# Substitutions in a nanobody designed against alpha-ribazole phosphatase

The target is alpha-ribazole phosphatase from Fibrobacterota.

Target sequence: MILWTFRHTKPFNPQDVCYGRLDFDVSPSFPEESSKAIEAYLKTDAKPTRLFSSPLLRCLRLAQKVSEATGLAIEKQSAIQEINFGSWEGQKLTAVPRSEMRAWKEDLRGFRFPGGESFYDVDERVKKFLATLDEHGEYLWISHAGVIAALYHFACGLPDEEFVEGMFSYAMVSRFEIKRDTNGEFRGTVTKIHDGIQMPPLQMD

Starting nanobody, numbered sequentially along the chain: QLQLVESGGGLVQAGGSMRLSCAASRNLPISVMGWHRQAPGKQRELVAKIAARITSYADSVKGRFTISRDNTKNTVYLQMNSLKVEDTAVYYCAARIFFSDLVYWGQGTQVTVSS

Predicted starting complex, target first:
Amino acid sequence: MILWTFRHTKPFNPQDVCYGRLDFDVSPSFPEESSKAIEAYLKTDAKPTRLFSSPLLRCLRLAQKVSEATGLAIEKQSAIQEINFGSWEGQKLTAVPRSEMRAWKEDLRGFRFPGGESFYDVDERVKKFLATLDEHGEYLWISHAGVIAALYHFACGLPDEEFVEGMFSYAMVSRFEIKRDTNGEFRGTVTKIHDGIQMPPLQMD
Amino acid sequence: QLQLVESGGGLVQAGGSMRLSCAASRNLPISVMGWHRQAPGKQRELVAKIAARITSYADSVKGRFTISRDNTKNTVYLQMNSLKVEDTAVYYCAARIFFSDLVYWGQGTQVTVSS
Repeated sequence: MILWTFRHTKPFNPQDVCYGRLDFDVSPSFPEESSKAIEAYLKTDAKPTRLFSSPLLRCLRLAQKVSEATGLAIEKQSAIQEINFGSWEGQKLTAVPRSEMRAWKEDLRGFRFPGGESFYDVDERVKKFLATLDEHGEYLWISHAGVIAALYHFACGLPDEEFVEGMFSYAMVSRFEIKRDTNGEFRGTVTKIHDGIQMPPLQMD
Repeated sequence: QLQLVESGGGLVQAGGSMRLSCAASRNLPISVMGWHRQAPGKQRELVAKIAARITSYADSVKGRFTISRDNTKNTVYLQMNSLKVEDTAVYYCAARIFFSDLVYWGQGTQVTVSS
């Protein structure tokens, strides 16, 4: 299976709050971010047959541009939606209960946000969806950092103790090559196609 | 909110070694920590960064500098070996927390490499 992944562009989040299921729209950088990501993608030999998008608005905006460039219809897929941060949604991290912050730091991937998901829950729904696809198919996913991290962890062999969400840039484009091993587990490789907008350069606060 | 407390720095002869340390003032989930430097009349540049076990270095310091992180203390280190006069700069600790686009900066520490 060949899987082309786009992380959404920078969302408009001026209050810098925790968001997963909060449906933030795109920032003013969207036209530049989207056009550069699509340009890099179009220089590849990609021949996907289906385009899946998270139903969240920041993904749908990018999916519309990808749909226009590829001619593929958008298929909304809740399985590739971002993690549900539960009660942390809409809060600055400094406002969450200290006990919950401590519990998360002790188990970054296994901590279940109150009323939400853990990153292991994201792994499971992404695996379930991936299992419904043709193992010889080629697909586009417009999705989020947590879902792309899931592919790294369970398919590319990244240890469960590692949390790599901070590695992903807005509008990043990647190519995954994924197959099942003899035990039926997903394994694969990843190639970076477009770096996107790097995490904002470290600058004075 | 988050304060970064730097230690280390000072004067060292070329070819020498120095270790910088930076500790976060709060137990927040730091996604990326790193070091930047600014030489007189130059723009601030990334020296090294670390996220989980993944490190990245500027080409000018590869093989000479090592970044490491102690997750139990929320502390990042920069071991600088084989120092050159061109490494002379103010070194700034920087950190991002998960789910935030904000970058937090230390006050900076002067590193001076004499010939």

All structures and outcomes described here come from computational predictions of the interface, not from measurement.

## 1. V to T at position 103

In the binder's CDR3, V103 only grazes target residues P200 to Q203. The modeled complex suggests that threonine here leaves binding about the same as in the starting design. T103 brushes target M199 and P200, and such marginal contact probably makes the added hydroxyl unimportant. The starting design is kept.

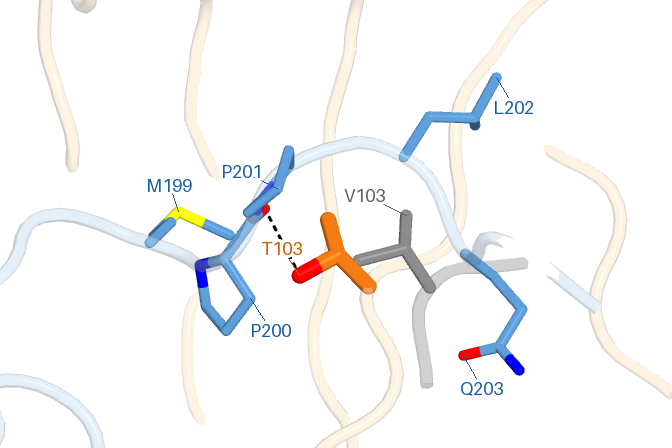
V to T at position 103 beside target M199 to Q203, with the old side chain gray, the new one orange and target residues blue. Each close-up shows one of several predicted models, with close polar atoms joined by dashes; the text follows the consensus of the predictions, so the two can differ.

## 2. N to A at position 27

Binder N27, in CDR1, makes slight contact with target K105. With alanine, the prediction for binding is essentially unchanged relative to the best design so far. A27 forms a backbone hydrogen bond to K105, and binder R53 gains a salt bridge with target E161. The asparagine side chain appears dispensable, but the substitution is not adopted.

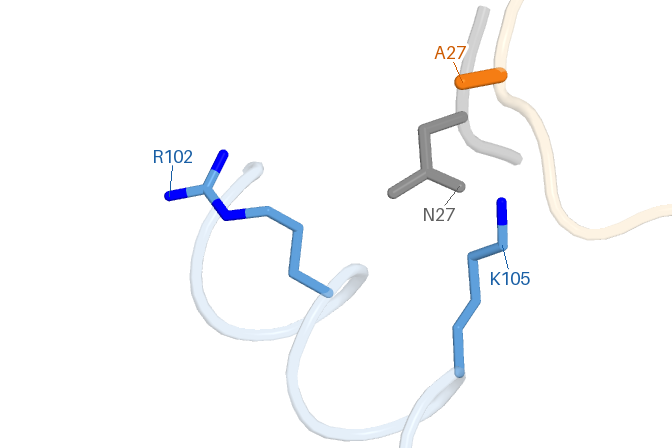
N to A at position 27, with target R102 and K105.

## 3. F to N at position 98

F98 in CDR3 rests against target W104, F163 and E165. Predicted binding after substitution to asparagine is on par with that of the best design so far, which stays in place. N98 still meets W104 and F163 but not E165, and binder R96 loses contact with target M199. The aromatic ring seems to bring little net benefit.

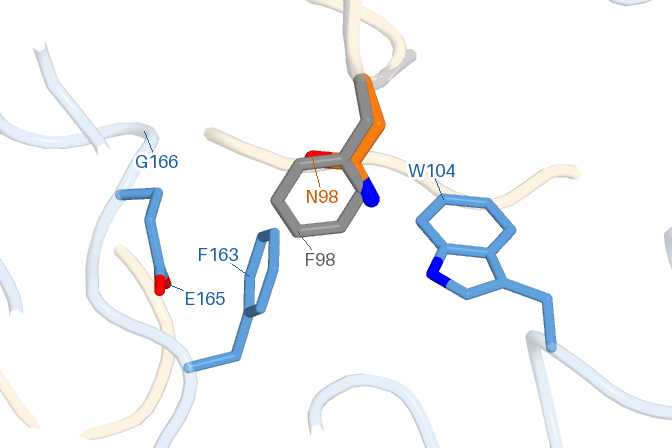
F to N at position 98, with target W104, F163, E165 and G166.

## 4. R to Y at position 53

R53 in CDR2 lies against target E162 and forms a salt bridge with it. The model suggests that tyrosine does not appreciably change binding, and arginine is retained. Y53 contacts target L158 and makes a backbone hydrogen bond to E162, while binder H36 gains a hydrogen bond to the backbone of target L202. These interactions may offset the lost salt bridge, or the bridge may contribute little.

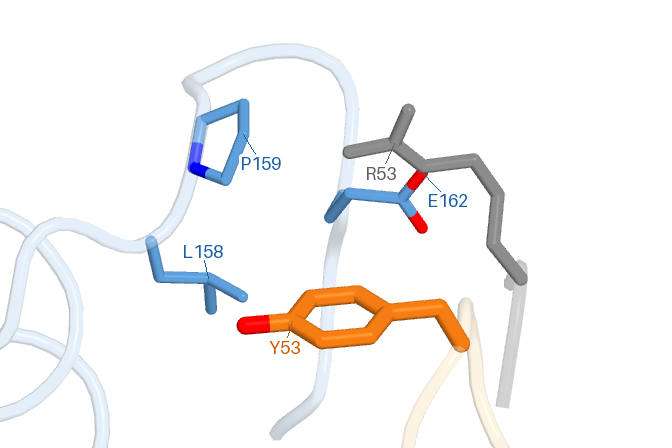
R to Y at position 53, with target L158, P159 and E162.

## 5. R to K at position 53

This variant replaces the same arginine, the partner of target E162, with a shorter positive side chain. Binding is predicted to be roughly unchanged relative to the best design so far. K53 only skims target E161 and E162; binder H36 gains contact with target P201, and binder R96 leaves target M199. Both replacements give up the salt bridge without evident cost, so it is probably not essential. R53 stays.

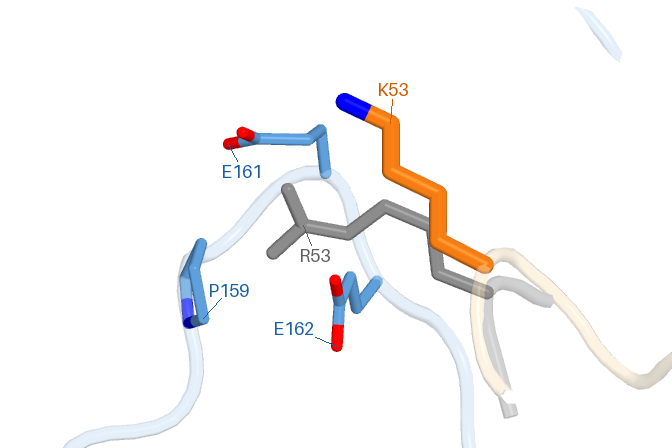
R to K at position 53, with target P159, E161 and E162.

## 6. P to D at position 29

P29 in CDR1 sits against target W104. Computed binding with aspartate is comparable to that of the best design so far, and the variant is set aside. The nanobody shifts on the target, D29 contacts target L93, and binder F99 loses target F119. The interface apparently absorbs the charge by rearranging.

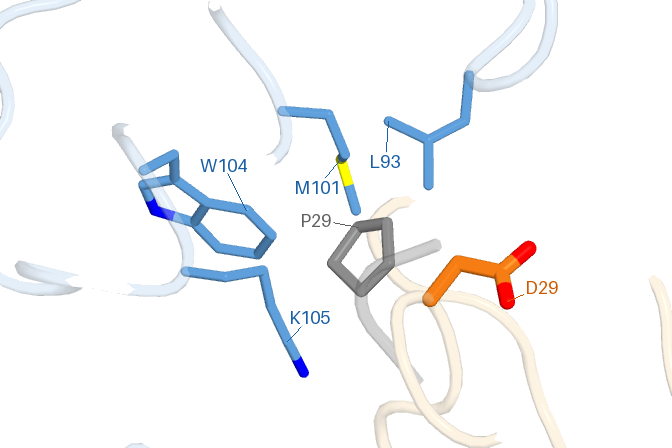
P to D at position 29, with target L93, M101, W104 and K105.

## 7. F to P at position 98

Proline now replaces the CDR3 phenylalanine that contacts target W104, F163 and E165. The modeled complex suggests that this greatly tightens binding, and the variant becomes the best design so far.

P98 keeps W104 and F163. Its neighbor F99 gains target F163 and loses target L93, and binder R26 adds a backbone hydrogen bond to target K105. Asparagine at position 98 touches the same aromatic residues without benefit, so removing bulk is an unlikely explanation. More plausibly, proline restricts the backbone and holds CDR3 in a shape that seats F99 well.

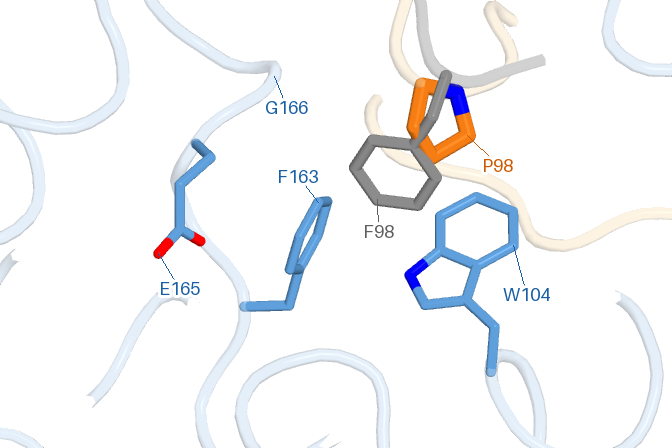
F to P at position 98, with target W104, F163, E165 and G166.

## 8. A to L at position 51

In the design carrying P98, A51 of CDR2 lightly touches target M167. For leucine, the prediction is weakened binding relative to the best design so far, so alanine remains. L51 presses on target G166 and M167, and binder N27 takes over from R26 in bonding to target K105. The added contact does not itself explain the decline; the larger side chain may crowd a place where the chains already lie close.

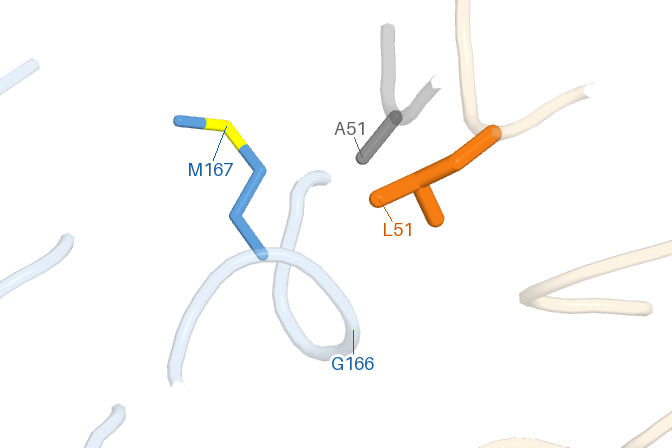
A to L at position 51, with target G166 and M167.

## 9. I to V at position 54

I54 in CDR2 leans on target M167. Expected binding after shortening it to valine is level with that of the best design so far, and isoleucine is kept. V54 still reaches M167, while binder A52 and V103 gain contacts with target V164 and L202, respectively. A smaller aliphatic group seems sufficient to preserve this hydrophobic contact.

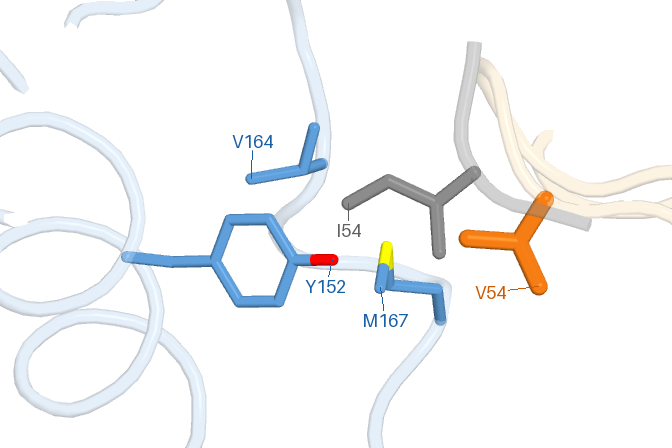
I to V at position 54, with target Y152, V164 and M167.

## 10. S to D at position 56

S56 in CDR2 has no consistent contact with the target. The modeled complex suggests that aspartate tightens binding, and D56 joins P98 in the best design so far.

The new carboxylate forms a salt bridge with target K192, an attraction that probably outweighs repulsion from nearby target D195. Binder K49 and I54 also gain contacts with target M167 and V164, respectively, which may reflect a closer fit of CDR2. The backbone hydrogen bond to target K105 passes from binder R26 to N27.

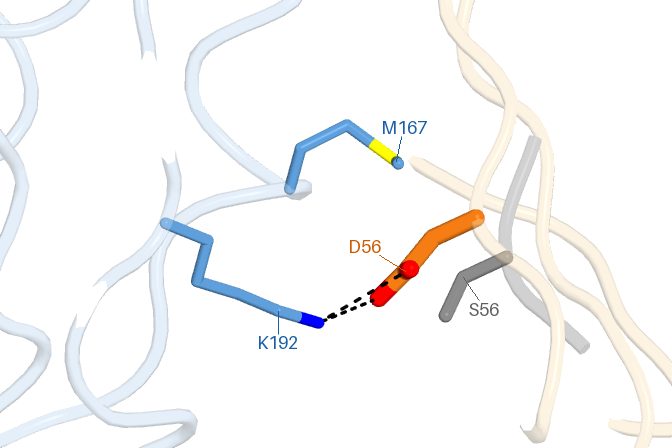
S to D at position 56, with target M167 and K192.

## 11. D to V at position 101

D101 in CDR3 lies against target Y170 and hydrogen-bonds to it. It also makes a backbone hydrogen bond to target D16, despite their like charges. With valine, binding is predicted to be greatly weakened relative to the best design so far, and the variant is dropped. V101 keeps the backbone bond and rests on D16, but no longer engages Y170. That loss appears to cost more than relief of the charge repulsion returns.

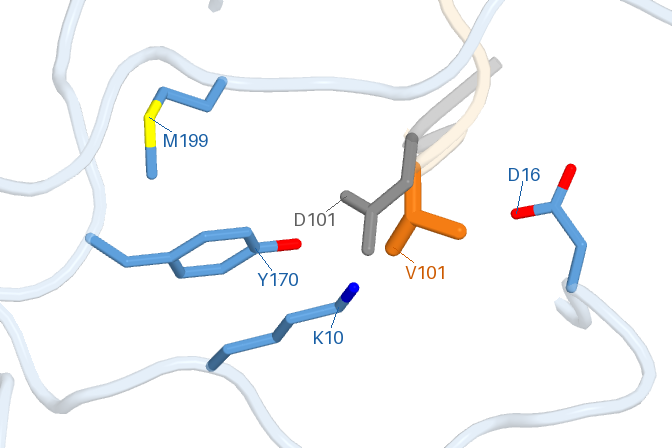
D to V at position 101, with target K10, D16, Y170 and M199.

## 12. D to K at position 101

Lysine reverses the charge of the aspartate that bonds to target Y170 and D16. Predicted binding after this substitution is far worse than that of the best design so far, so D101 stays. K101 contacts target D16 and M199 but makes neither hydrogen bond. Binder V32 gains target M167, whereas binder R53 and F99 lose packing against target E162 and C18, respectively. A positive charge near D16 seems a poor replacement for the specific bonds of aspartate.

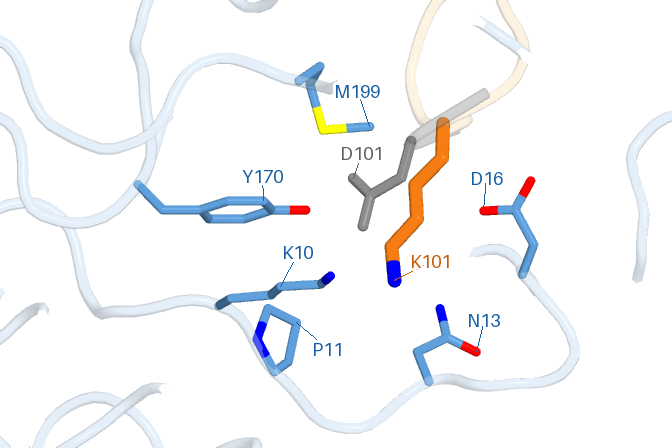
D to K at position 101, with target K10, D16, Y170 and M199.

## 13. I to L at position 54

With D56 present, binder I54 contacts target L158, V164 and M167. The model suggests that its isomer leucine tightens binding, and L54 is carried forward in the best design so far. It keeps V164 and M167 and exchanges L158 for target Y152, while binder F99 gains target W88. Isoleucine and valine both branch next to the backbone; leucine branches one carbon further out, which may suit the shape of this hydrophobic patch better.

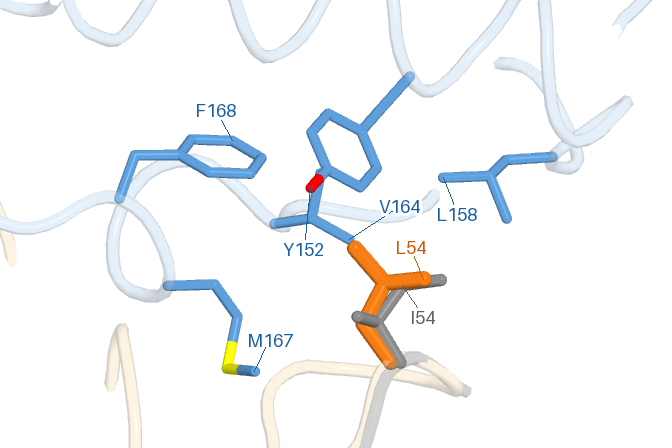
I to L at position 54, with target Y152, L158, V164 and M167.

## 14. I to E at position 50

I50 in CDR2 makes only glancing contact with target M167. The prediction for glutamate is much weaker binding relative to the best design so far, which is retained. E50 has no persistent target partner. Binder F99 loses target W88, binder Q1 gains target T94, and the backbone bond to target K105 returns from binder N27 to R26. These changes do not readily explain so large an effect. Isoleucine may support the nanobody's own structure beneath CDR2, where a charge would be disruptive.

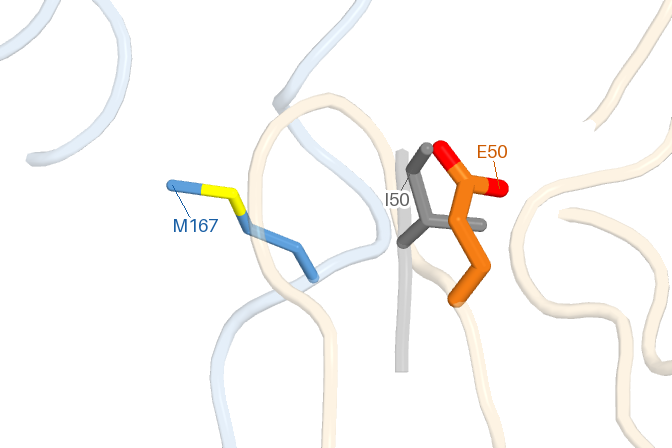
I to E at position 50, with target M167.

## 15. S to T at position 100

S100 in CDR3 hydrogen-bonds to target D16, and threonine adds a methyl group beside its hydroxyl. Computed binding after this substitution is far worse than that of the best design so far, and serine is kept. T100 contacts target L93 instead of bonding to D16. Binder D101 also loses its backbone bond to D16, and binder I97 and P29 part from target L93 and L108, respectively. The methyl group probably displaces a closely fitted stretch of the loop.

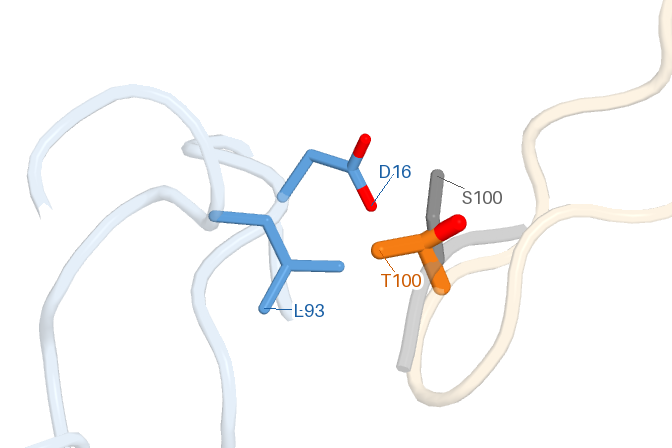
S to T at position 100, with target D16 and L93.

## 16. D to L at position 101

Leucine is a nonpolar approximation to the shape of binder D101, which bonds to target Y170 and D16. The modeled complex suggests that it greatly loosens binding versus the best design so far, and it is not adopted. L101 preserves both the backbone bond to D16 and the packing against Y170, although binder F99 loses target W88. Valine, lysine and leucine all forfeit the hydrogen bond to Y170, which points to that bond, or the negative charge itself, as the important feature.

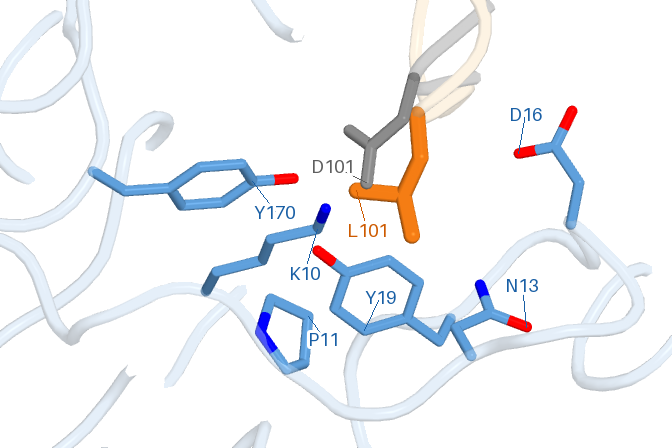
D to L at position 101, with target K10, D16, Y19 and Y170.

## 17. L to H at position 54

L54 in CDR2 nestles against target Y152, V164 and M167. With histidine, predicted binding is greatly weakened relative to the best design so far, so leucine remains. H54 retains only M167, and the nanobody shifts. Binder P29 and S31 find new contacts, but binder N27, V32 and H36 lose their interactions with target K105, G166 and M199, respectively. A flat, polar ring seems ill suited to a patch that accepts valine, isoleucine and leucine.

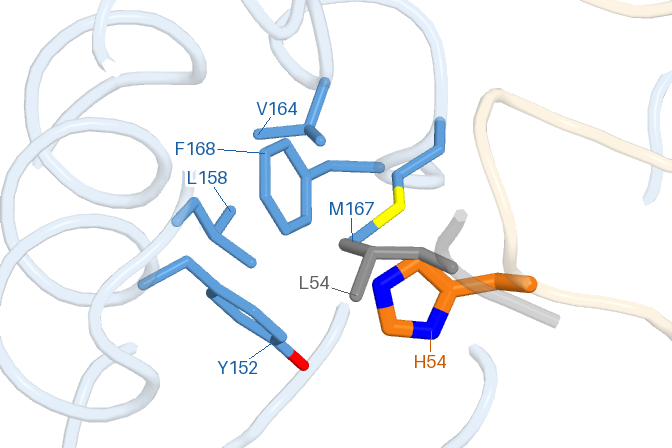
L to H at position 54, with target Y152, L158, V164 and M167.

## The resulting design and the target's preferences

The best design overall combines F to P at position 98, S to D at position 56 and I to L at position 54. Its interface is modeled with confidence, and it is predicted to bind far better than the starting nanobody.

Final sequence: QLQLVESGGGLVQAGGSMRLSCAASRNLPISVMGWHRQAPGKQRELVAKIAARLTDYADSVKGRFTISRDNTKNTVYLQMNSLKVEDTAVYYCAARIPFSDLVYWGQGTQVTVSS

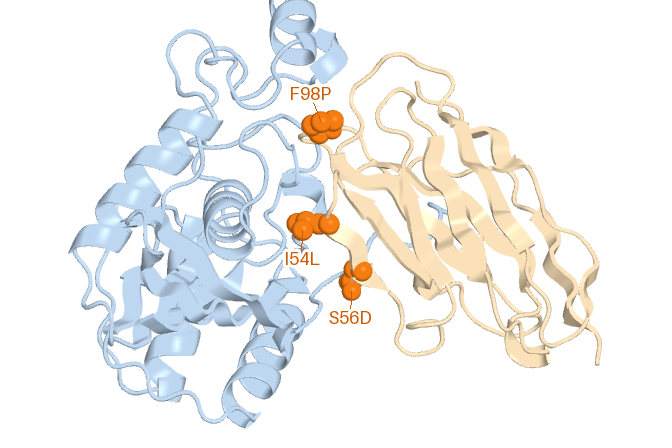
The final complex, with the target pale blue, the binder pale orange and the side chains that differ from the start as orange spheres.

The predictions favor a precisely shaped CDR3. Proline at binder position 98 lies against target W104 and F163. Beside it, F99 sits among target C18, F85, W88, W104, F113, F119 and F163 and looks like an aromatic anchor, although no variant tests it. The polar part of the loop does best with a small serine at position 100 bonding to target D16 and an aspartate at position 101 bonding to target Y170.

In CDR2, the predictions favor an aliphatic side chain at position 54, preferably leucine, against target Y152, V164 and M167, and a negative charge at position 56 facing target K192. Binder positions 27, 29, 53 and 103 tolerate the substitutions tried in the starting design but gain nothing from them. The changes to avoid, according to the models, are added bulk at binder positions 51 and 100, a negative charge at 50, a polar ring at 54, and a hydrophobic or positive side chain at 101.